# Editing a minibinder against an alpha/beta hydrolase

The target was an alpha/beta hydrolase from Gammaproteobacteria.

Target sequence: MRSIRYLIVPGWHGSPDEHWQSHWQRTLPGSARVEQQDWLLPRREDWVAELQRSIAAHAEPVILVAHSLGCITVAHWAAQAPAQLLQRVRGALLVAPADVERSGCPEPLRNFAPIPRQPLPFASLLIGSDNDTAASAARAVEMGHAWGSETTILAGAGHINVASGHRRWEQGFASLYRLQSRIERQAQRRA

Starting binder sequence: SLFDFDFDFIEDEELKEAFEDMHEHMQDEFKENGIDGDDEEKEKFMKNHPFGGFFLEFMKRHR

Predicted structure:
């Protein structure tokens, strides 16, 4: 198998140094972070364009590691991306996707609505939380079903960020390991 | 040594199985790549493996 890249796809306000995405990025060789020009006033088309640019930058297959609004960005990208770039994505870990359609959604995030409901054309694992104020458990399950993601809802994990205590987050890293193992097994069956 | 590690302290069975599998995978990688030296050589190899760096930090924290 070709060397796998990892792309970190942060959400609104980015991911600070203590965030699990930042911890993982420092230990995953060949990893990079999708950089946005404006973390505070995100525009859907800009965020999708930067994700696409990051995927297109290298020919190697990639696993996406997304949080919150970053998950919604992945869904929007996948819904309109060129087939040859979709084929580079081998899978996605989608953590605490933000329900940008929820009542009381912050104004800067509303331009990411509606949430795409097409199945993702790559393997995915969705991890939600039953007390996430950004998305109810039912809404996380609904997004997982629409996208074709294997879905797990954690008890009491908040928004799965620094404030909820998710710094190194060993359980989440084990889920990334499981996702990659599933991808490798599927590649063997097709070969 | 650090690589003679016991995961029985982990209460979450899914997490424990994943880390045991990572540990076994890293041992297989050492064999396949001829890494049979001291802990320093193994640690250097792990830092360049996709899951090795994180796993190494985990083992050091729980030693």

All structures and outcomes here were predicted by computer and have not been tested experimentally.

## Trial 1: H49Q and F51M

The modeled edits H49Q and F51M appeared to impair binding. Binder position 49, in a loop, only grazed target P29 as either histidine or glutamine. In helix 3, F51 had rested against target F173, L176, Y177 and Q180, and methionine reached the same residues, although binder M22 lost contact with target A174. A flexible chain may have filled this largely hydrophobic patch less well than a flat ring. The starting design was kept.

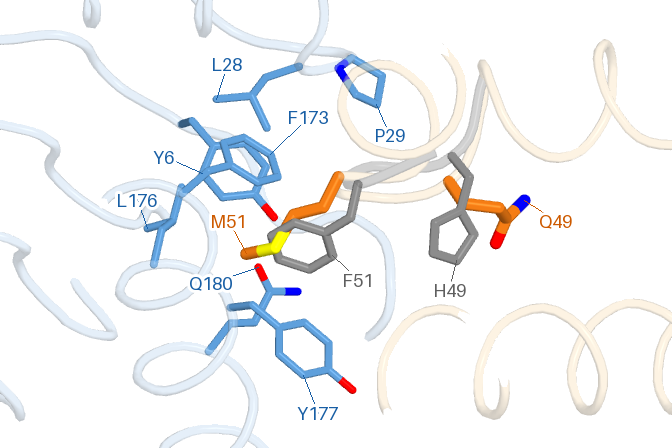
F51M and H49Q near target P29, F173, L176, Y177 and Q180, with old side chains in gray, new ones in orange and target residues in blue. In every panel, a dashed line is a polar contact in that particular model; the discussion ignores those that don't recur across predictions.

## Trial 2: F51S and F58H

F51S and F58H in the binder greatly weakened predicted binding. The binder could no longer be placed reliably on the target. Both edits removed phenylalanines from helix 3, one lying on the patch around target F173 and the other against target E170. Serine is too small and polar to replace a benzene ring, and histidine is also more polar, so lost hydrophobic surface was a plausible cause. Neither edit was retained.

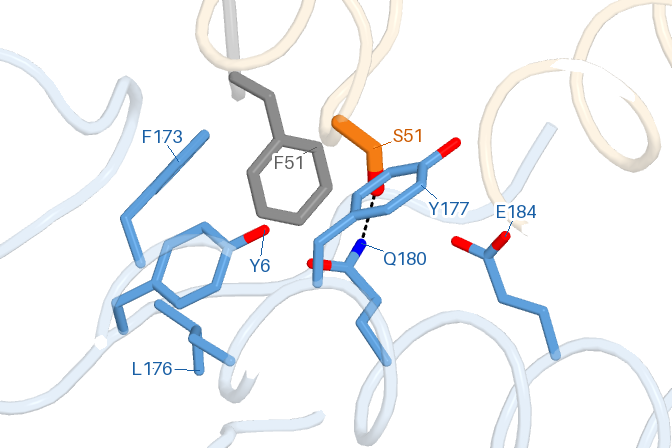
F51S beside target F173, L176, Y177 and Q180.

## Trial 3: A18E and F19V

Grafting A18E and F19V onto the best design so far sharply loosened its predicted grip. No trustworthy arrangement of the complex emerged. In helix 1, binder A18 had sat against target A174, and F19 against E170 and A174. Glutamate probably brought bulk and charge into a close nonpolar contact, while valine offered less reach than phenylalanine. Either could have been responsible, and both were discarded.

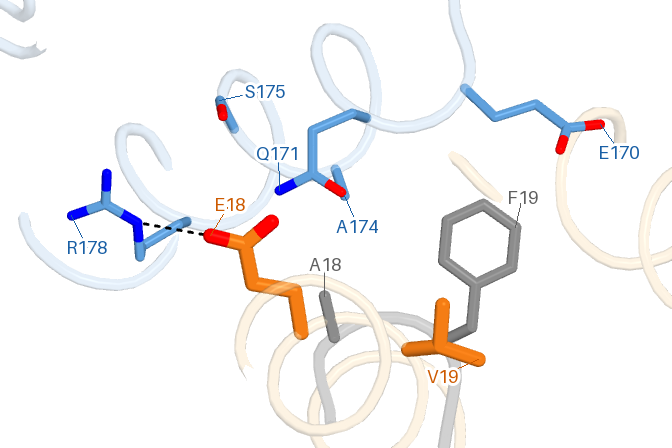
A18E and F19V near target E170, Q171 and A174.

## Trial 4: H25R and N48K

The H25R and N48K substitutions enhanced predicted affinity. In helix 1, binder H25 had only brushed target Y177, whereas the longer, positively charged arginine formed a salt bridge with target E184. Position 48, in helix 2, remained at the fringe of target P29. The salt bridge was the likelier source of the gain, although the edits were not tested separately. Both were carried forward.

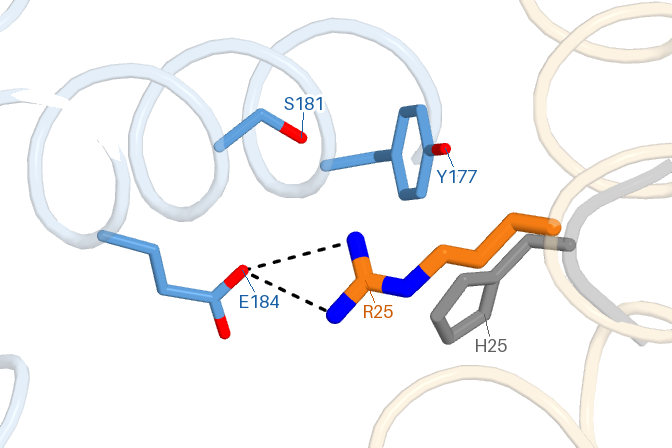
H25R near target Y177, S181 and E184.

## Trial 5: L15Y and R61K

Bearing L15Y and R61K, the binder was predicted to bind with about the same strength. Tyrosine in helix 1 kept the leucine's contacts with target E170 and Q171 and added a hydrogen bond to E170. In helix 3, R61 had lain against target R168 despite their like charges, and lysine paired with target E170 instead.

Elsewhere, binder E14 and E57 formed salt bridges with target R178 and R168, respectively, and binder H62 hydrogen-bonded to E170, while binder P50 parted from target Y6. The new polar contacts brought no net benefit, perhaps because such groups must give up interactions with water to pair. The trial 4 design remained the best so far.

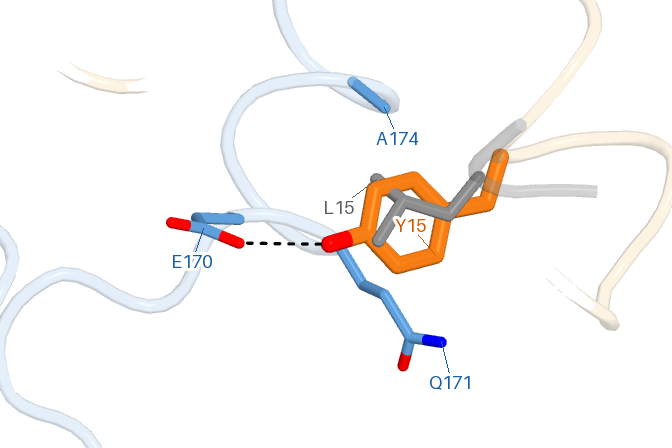
L15Y beside target E170, Q171 and A174.

## Trial 6: K48F and R61H

Together, K48F and R61H likely disfavored complex formation, and by a wide margin. Phenylalanine at binder position 48 lost the faint contact with target P29. Histidine at 61 made only glancing contact with target R168 and E170, although neighboring H62 settled against E170 and hydrogen-bonded to it. Removing a like-charge pairing was thus no guarantee of improvement. Position 61 may have needed the reach or positive charge shared by arginine and lysine, but K48F could also have contributed. Both edits were dropped.

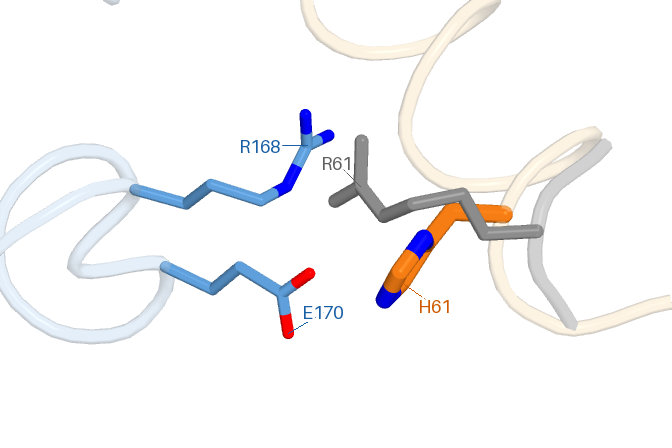
R61H beside target R168 and E170.

## Trial 7: L15V and F54Y

With L15V and F54Y modeled, binding appeared to be enhanced. The smaller valine in helix 1 kept contact with target Q171 and exchanged E170 for A174. In helix 3, binder F54 had nestled among target W24, R168, E170 and F173. Tyrosine preserved these contacts except that with E170 and added a hydrogen bond to the backbone of R168. It probably suited the site by keeping the ring while supplying a hydroxyl, although valine may have shared in the gain. Both edits entered the best design so far.

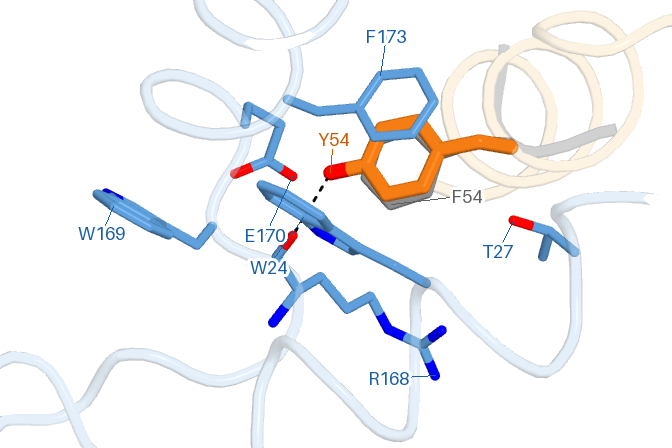
F54Y among target W24, R168, E170 and F173.

## Trial 8: R25H and Y54F

R25H and Y54F, which restored two of the binder's original residues, weakened predicted binding. R25 had touched target M1 and Y177 and paired with E184, while histidine merely skimmed Y177. Phenylalanine at 54 regained contact with target E170 but could not hydrogen-bond to the R168 backbone. Since V15 and K48 were still present, the decline supported a contribution from R25, Y54 or both. The trial 7 design was kept.

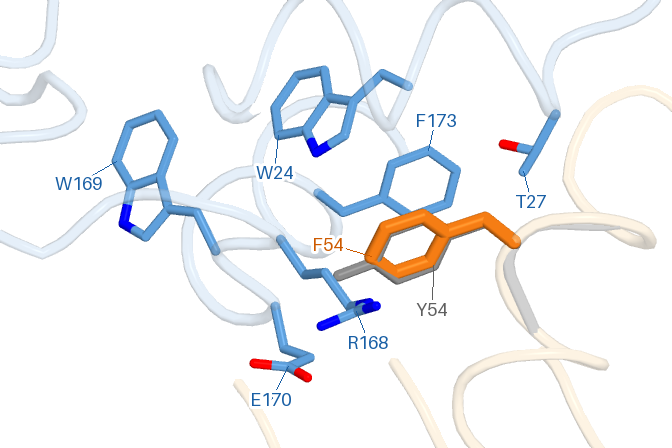
Y54F among target W24, R168, E170 and F173.

## Trial 9: R25M and P50N

Adding R25M and P50N to the best design so far left its predicted grip essentially unchanged. Methionine gave up the salt bridge to target E184 and hardly reached Y177, and binder D21 lost its hydrogen bond to Y177. In the loop before helix 3, P50 had lain against target M1 and Y6. Asparagine kept the Y6 contact and added a hydrogen bond to it. Either this offset the losses, or the salt bridge mattered less than earlier trials had suggested. Neither edit was adopted.

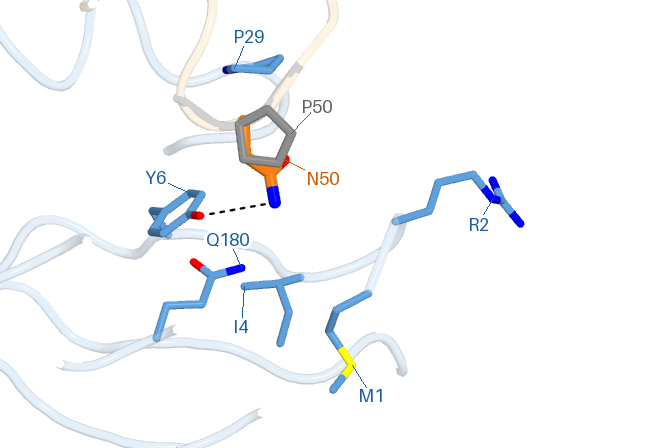
P50N near target M1, Y6 and P29.

## Trial 10: D12T and F51W

The D12T and F51W substitutions were roughly neutral with respect to predicted affinity. Binder loop residue D12 had only a marginal contact with target Q171 by this stage, and threonine had no consistent partner. Tryptophan at 51 stayed against target F173 and Y177 but lost Q180. Binder R25 gained hydrogen bonds to target Y177 and S181, and H62 to target E170. The patch apparently accepted a larger aromatic ring, with no evident advantage, and the edits were left behind.

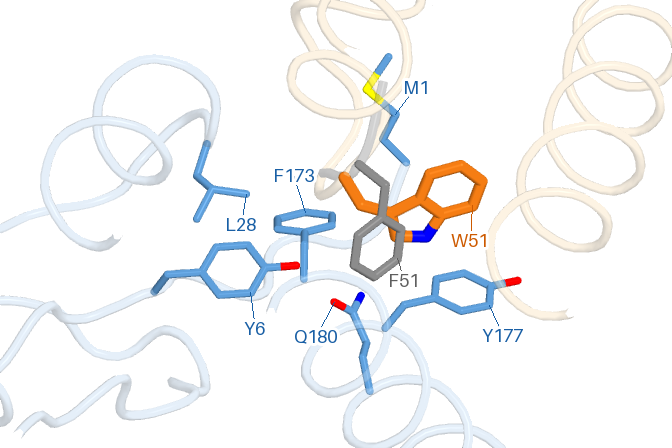
F51W beside target F173, Y177 and Q180.

## Trial 11: A18G and G53Q

Carrying A18G and G53Q, the binder was predicted to bind less strongly. Glycine at 18 lost the contact with target A174 and only grazed Y177. Glutamine at 53, in helix 3, turned a slight touch on target T27 into a fuller contact. Binder F19, F51 and Y54 also gained contacts with target A174, L28 and T27, respectively. These additions may have been outweighed by the loss of alanine's methyl group and by glycine's tendency to destabilize helices. Both edits were rejected.

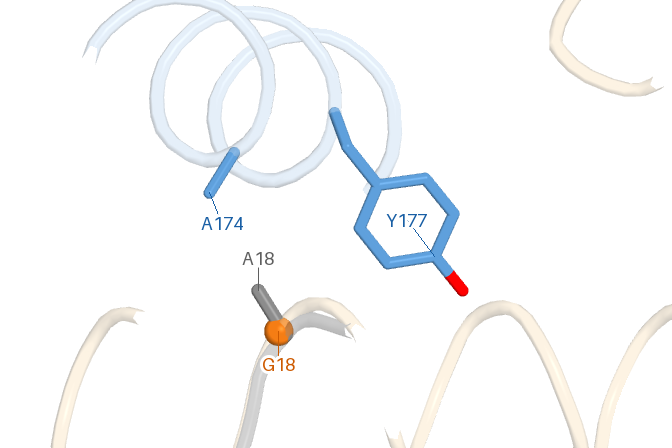
A18G near target A174 and Y177.

## Trial 12: F51L and E57A

F51L and E57A likely disfavored complex formation to a large degree. Leucine touched target F173, Y177 and Q180 just as phenylalanine had. Alanine at 57, in helix 3, lost only a marginal contact with target T27, and binder F19 gained one with target A174. These contacts did not explain so large a decline. Loss of the aromatic ring or of the glutamate's charge might have mattered, and neither edit was kept.

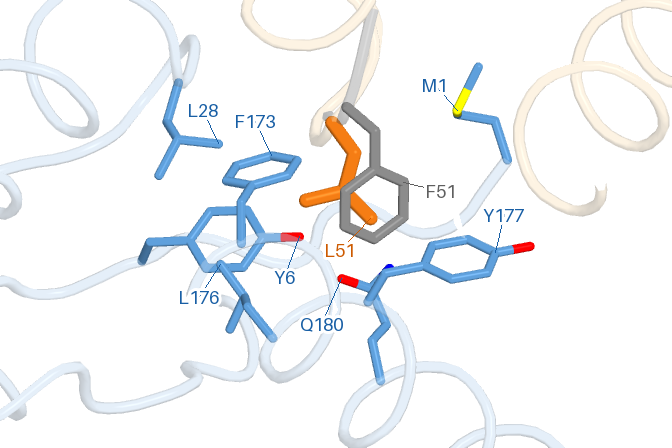
F51L beside target F173, Y177 and Q180.

## Trial 13: F51I and E57L

In the model, F51I and E57L appeared to impair binding. Isoleucine held on to target F173 and Y177 but lost Q180, while leucine at 57 skimmed target T27 as glutamate had. Methionine, serine, leucine and isoleucine at binder position 51 had now each accompanied a decline, whereas tryptophan had not. This suggested a preference for an aromatic ring, although every replacement came with a second edit. The trial 7 design remained the best so far.

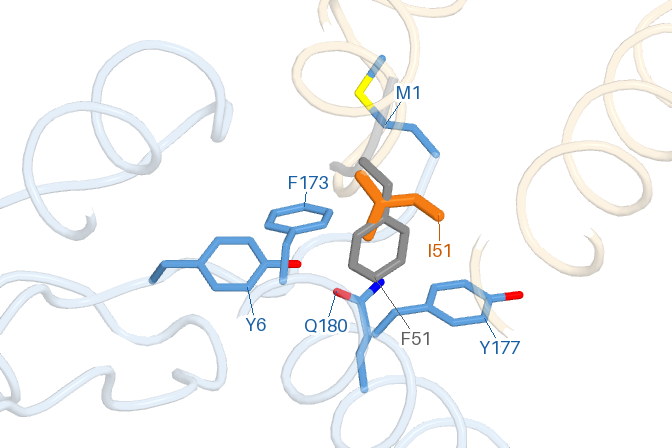
F51I beside target F173, Y177 and Q180.

## Trial 14: F55L and F58Y

F55L and F58Y in helix 3 of the binder strengthened predicted binding. Position 55 made no lasting contact with the target as either residue, and position 58 lay against target E170 both before and after. The contacts therefore did not account for the gain. Tyrosine's more polar ring may have suited the acidic neighbor, or leucine may have adjusted the binder's own packing. Both edits were carried forward.

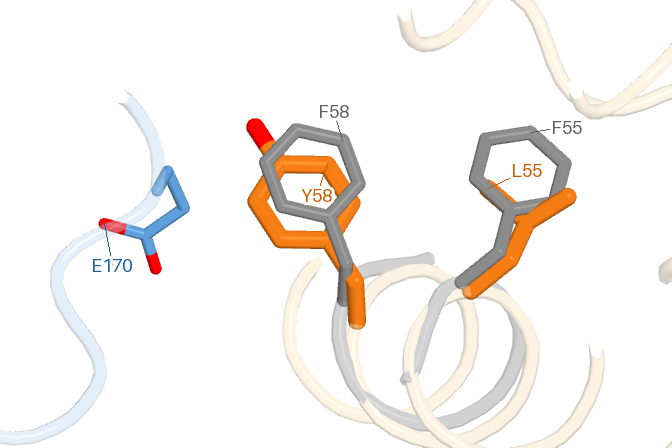
F58Y and F55L, shown with target E170.

## Trial 15: D12L and K48Y

Introducing D12L and K48Y into the best design so far left its predicted hold on the target about the same. Leucine at 12 made fuller contact with target Q171 than aspartate had, while tyrosine at 48 stayed at the fringe of target P29. Binder P50 lost contact with target Y6. Both edited positions seemed peripheral, and this tolerance of a ring at 48 pointed tentatively to R61H as the costlier edit in trial 6. The trial 14 design was retained.

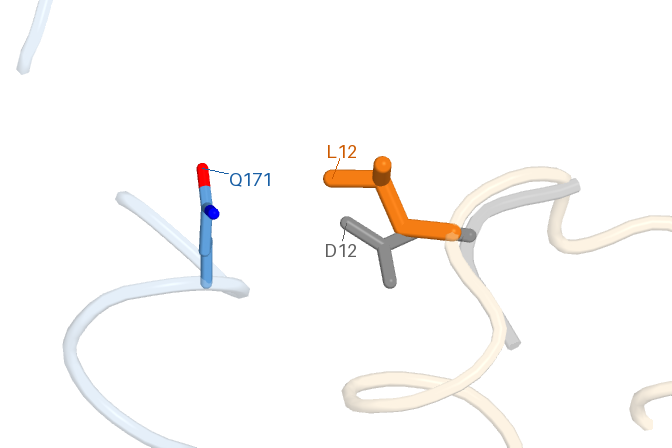
D12L beside target Q171.

## Trial 16: E14N and Y54Q

The E14N and Y54Q substitutions greatly reduced predicted affinity. In helix 1, binder E14 had no regular partner, and asparagine only brushed target R178. Glutamine at 54 kept contact with target F173 and hydrogen-bonded to T27, but lost both the contact with W24 and the bond to the R168 backbone. Binder R61 also came away from R168. The likeliest reading was that a hydrogen bond elsewhere could not make up for the missing ring. Both edits were discarded.

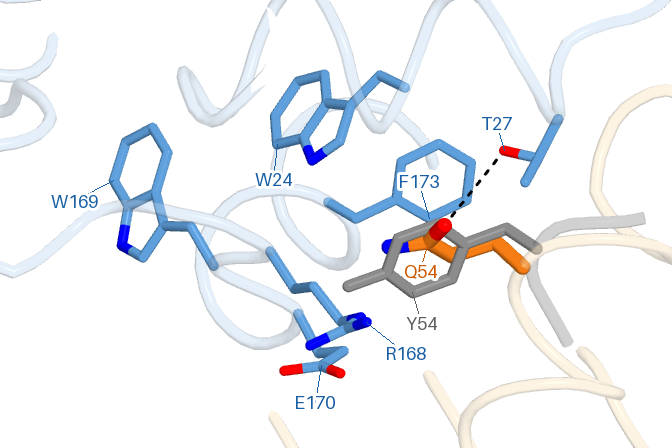
Y54Q among target W24, T27, R168 and F173.

## The final design

The best design overall came from trial 14. It carried L15V, H25R, N48K, F54Y, F55L and F58Y, and was predicted to bind far better than the starting design, with a confidently modeled interface.

Final binder sequence: SLFDFDFDFIEDEEVKEAFEDMHERMQDEFKENGIDGDDEEKEKFMKKHPFGGYLLEYMKRHR

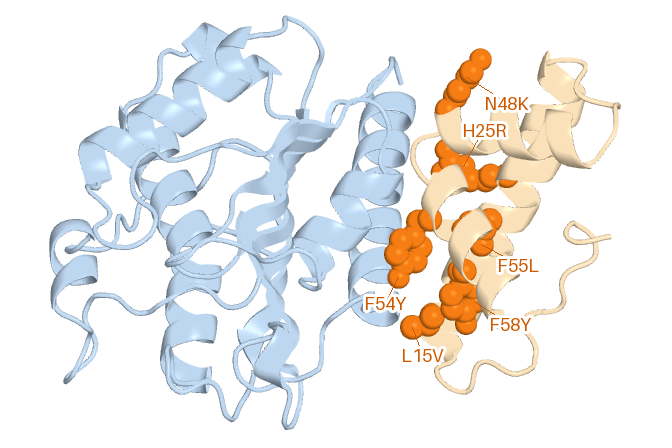
The final complex, with the target in pale blue, the binder in pale orange and the side chains that differ from the start as orange spheres.

## What this target wants from a binder

The predictions favored a binder whose helices 1 and 3 covered the target's helical face from E170 to E184, along with nearby W24 and R168. Because edits came in pairs, the preferences at individual positions remained inferences.

In helix 3, the predictions favored an aromatic residue at 51, against target F173, L176, Y177 and Q180. Tyrosine suited 54, with its ring against target W24 and F173 and a hydrogen bond to the R168 backbone. Tyrosine at 58, beside target E170, did well in combination with leucine at 55. Position 61, near target R168 and E170, accepted arginine or lysine.

In helix 1, the favored design had valine at 15 against target E170 and Q171, alanine at 18 against A174, and phenylalanine at 19 against E170. Binder D21 and M22, which were never varied, met target Y177. Arginine at 25 reached target E184, although methionine was tolerated there alongside P50N.

The predictions argued against nonaromatic residues at 51 and 54, glutamate or glycine at 18, and, less certainly, valine at 19, histidine at 25, 58 or 61, and loss of the glutamate at 57. They gave no consistent reward for extra contacts at the rim, and favored preserving the aromatic center while adding polar groups where the target offered a partner.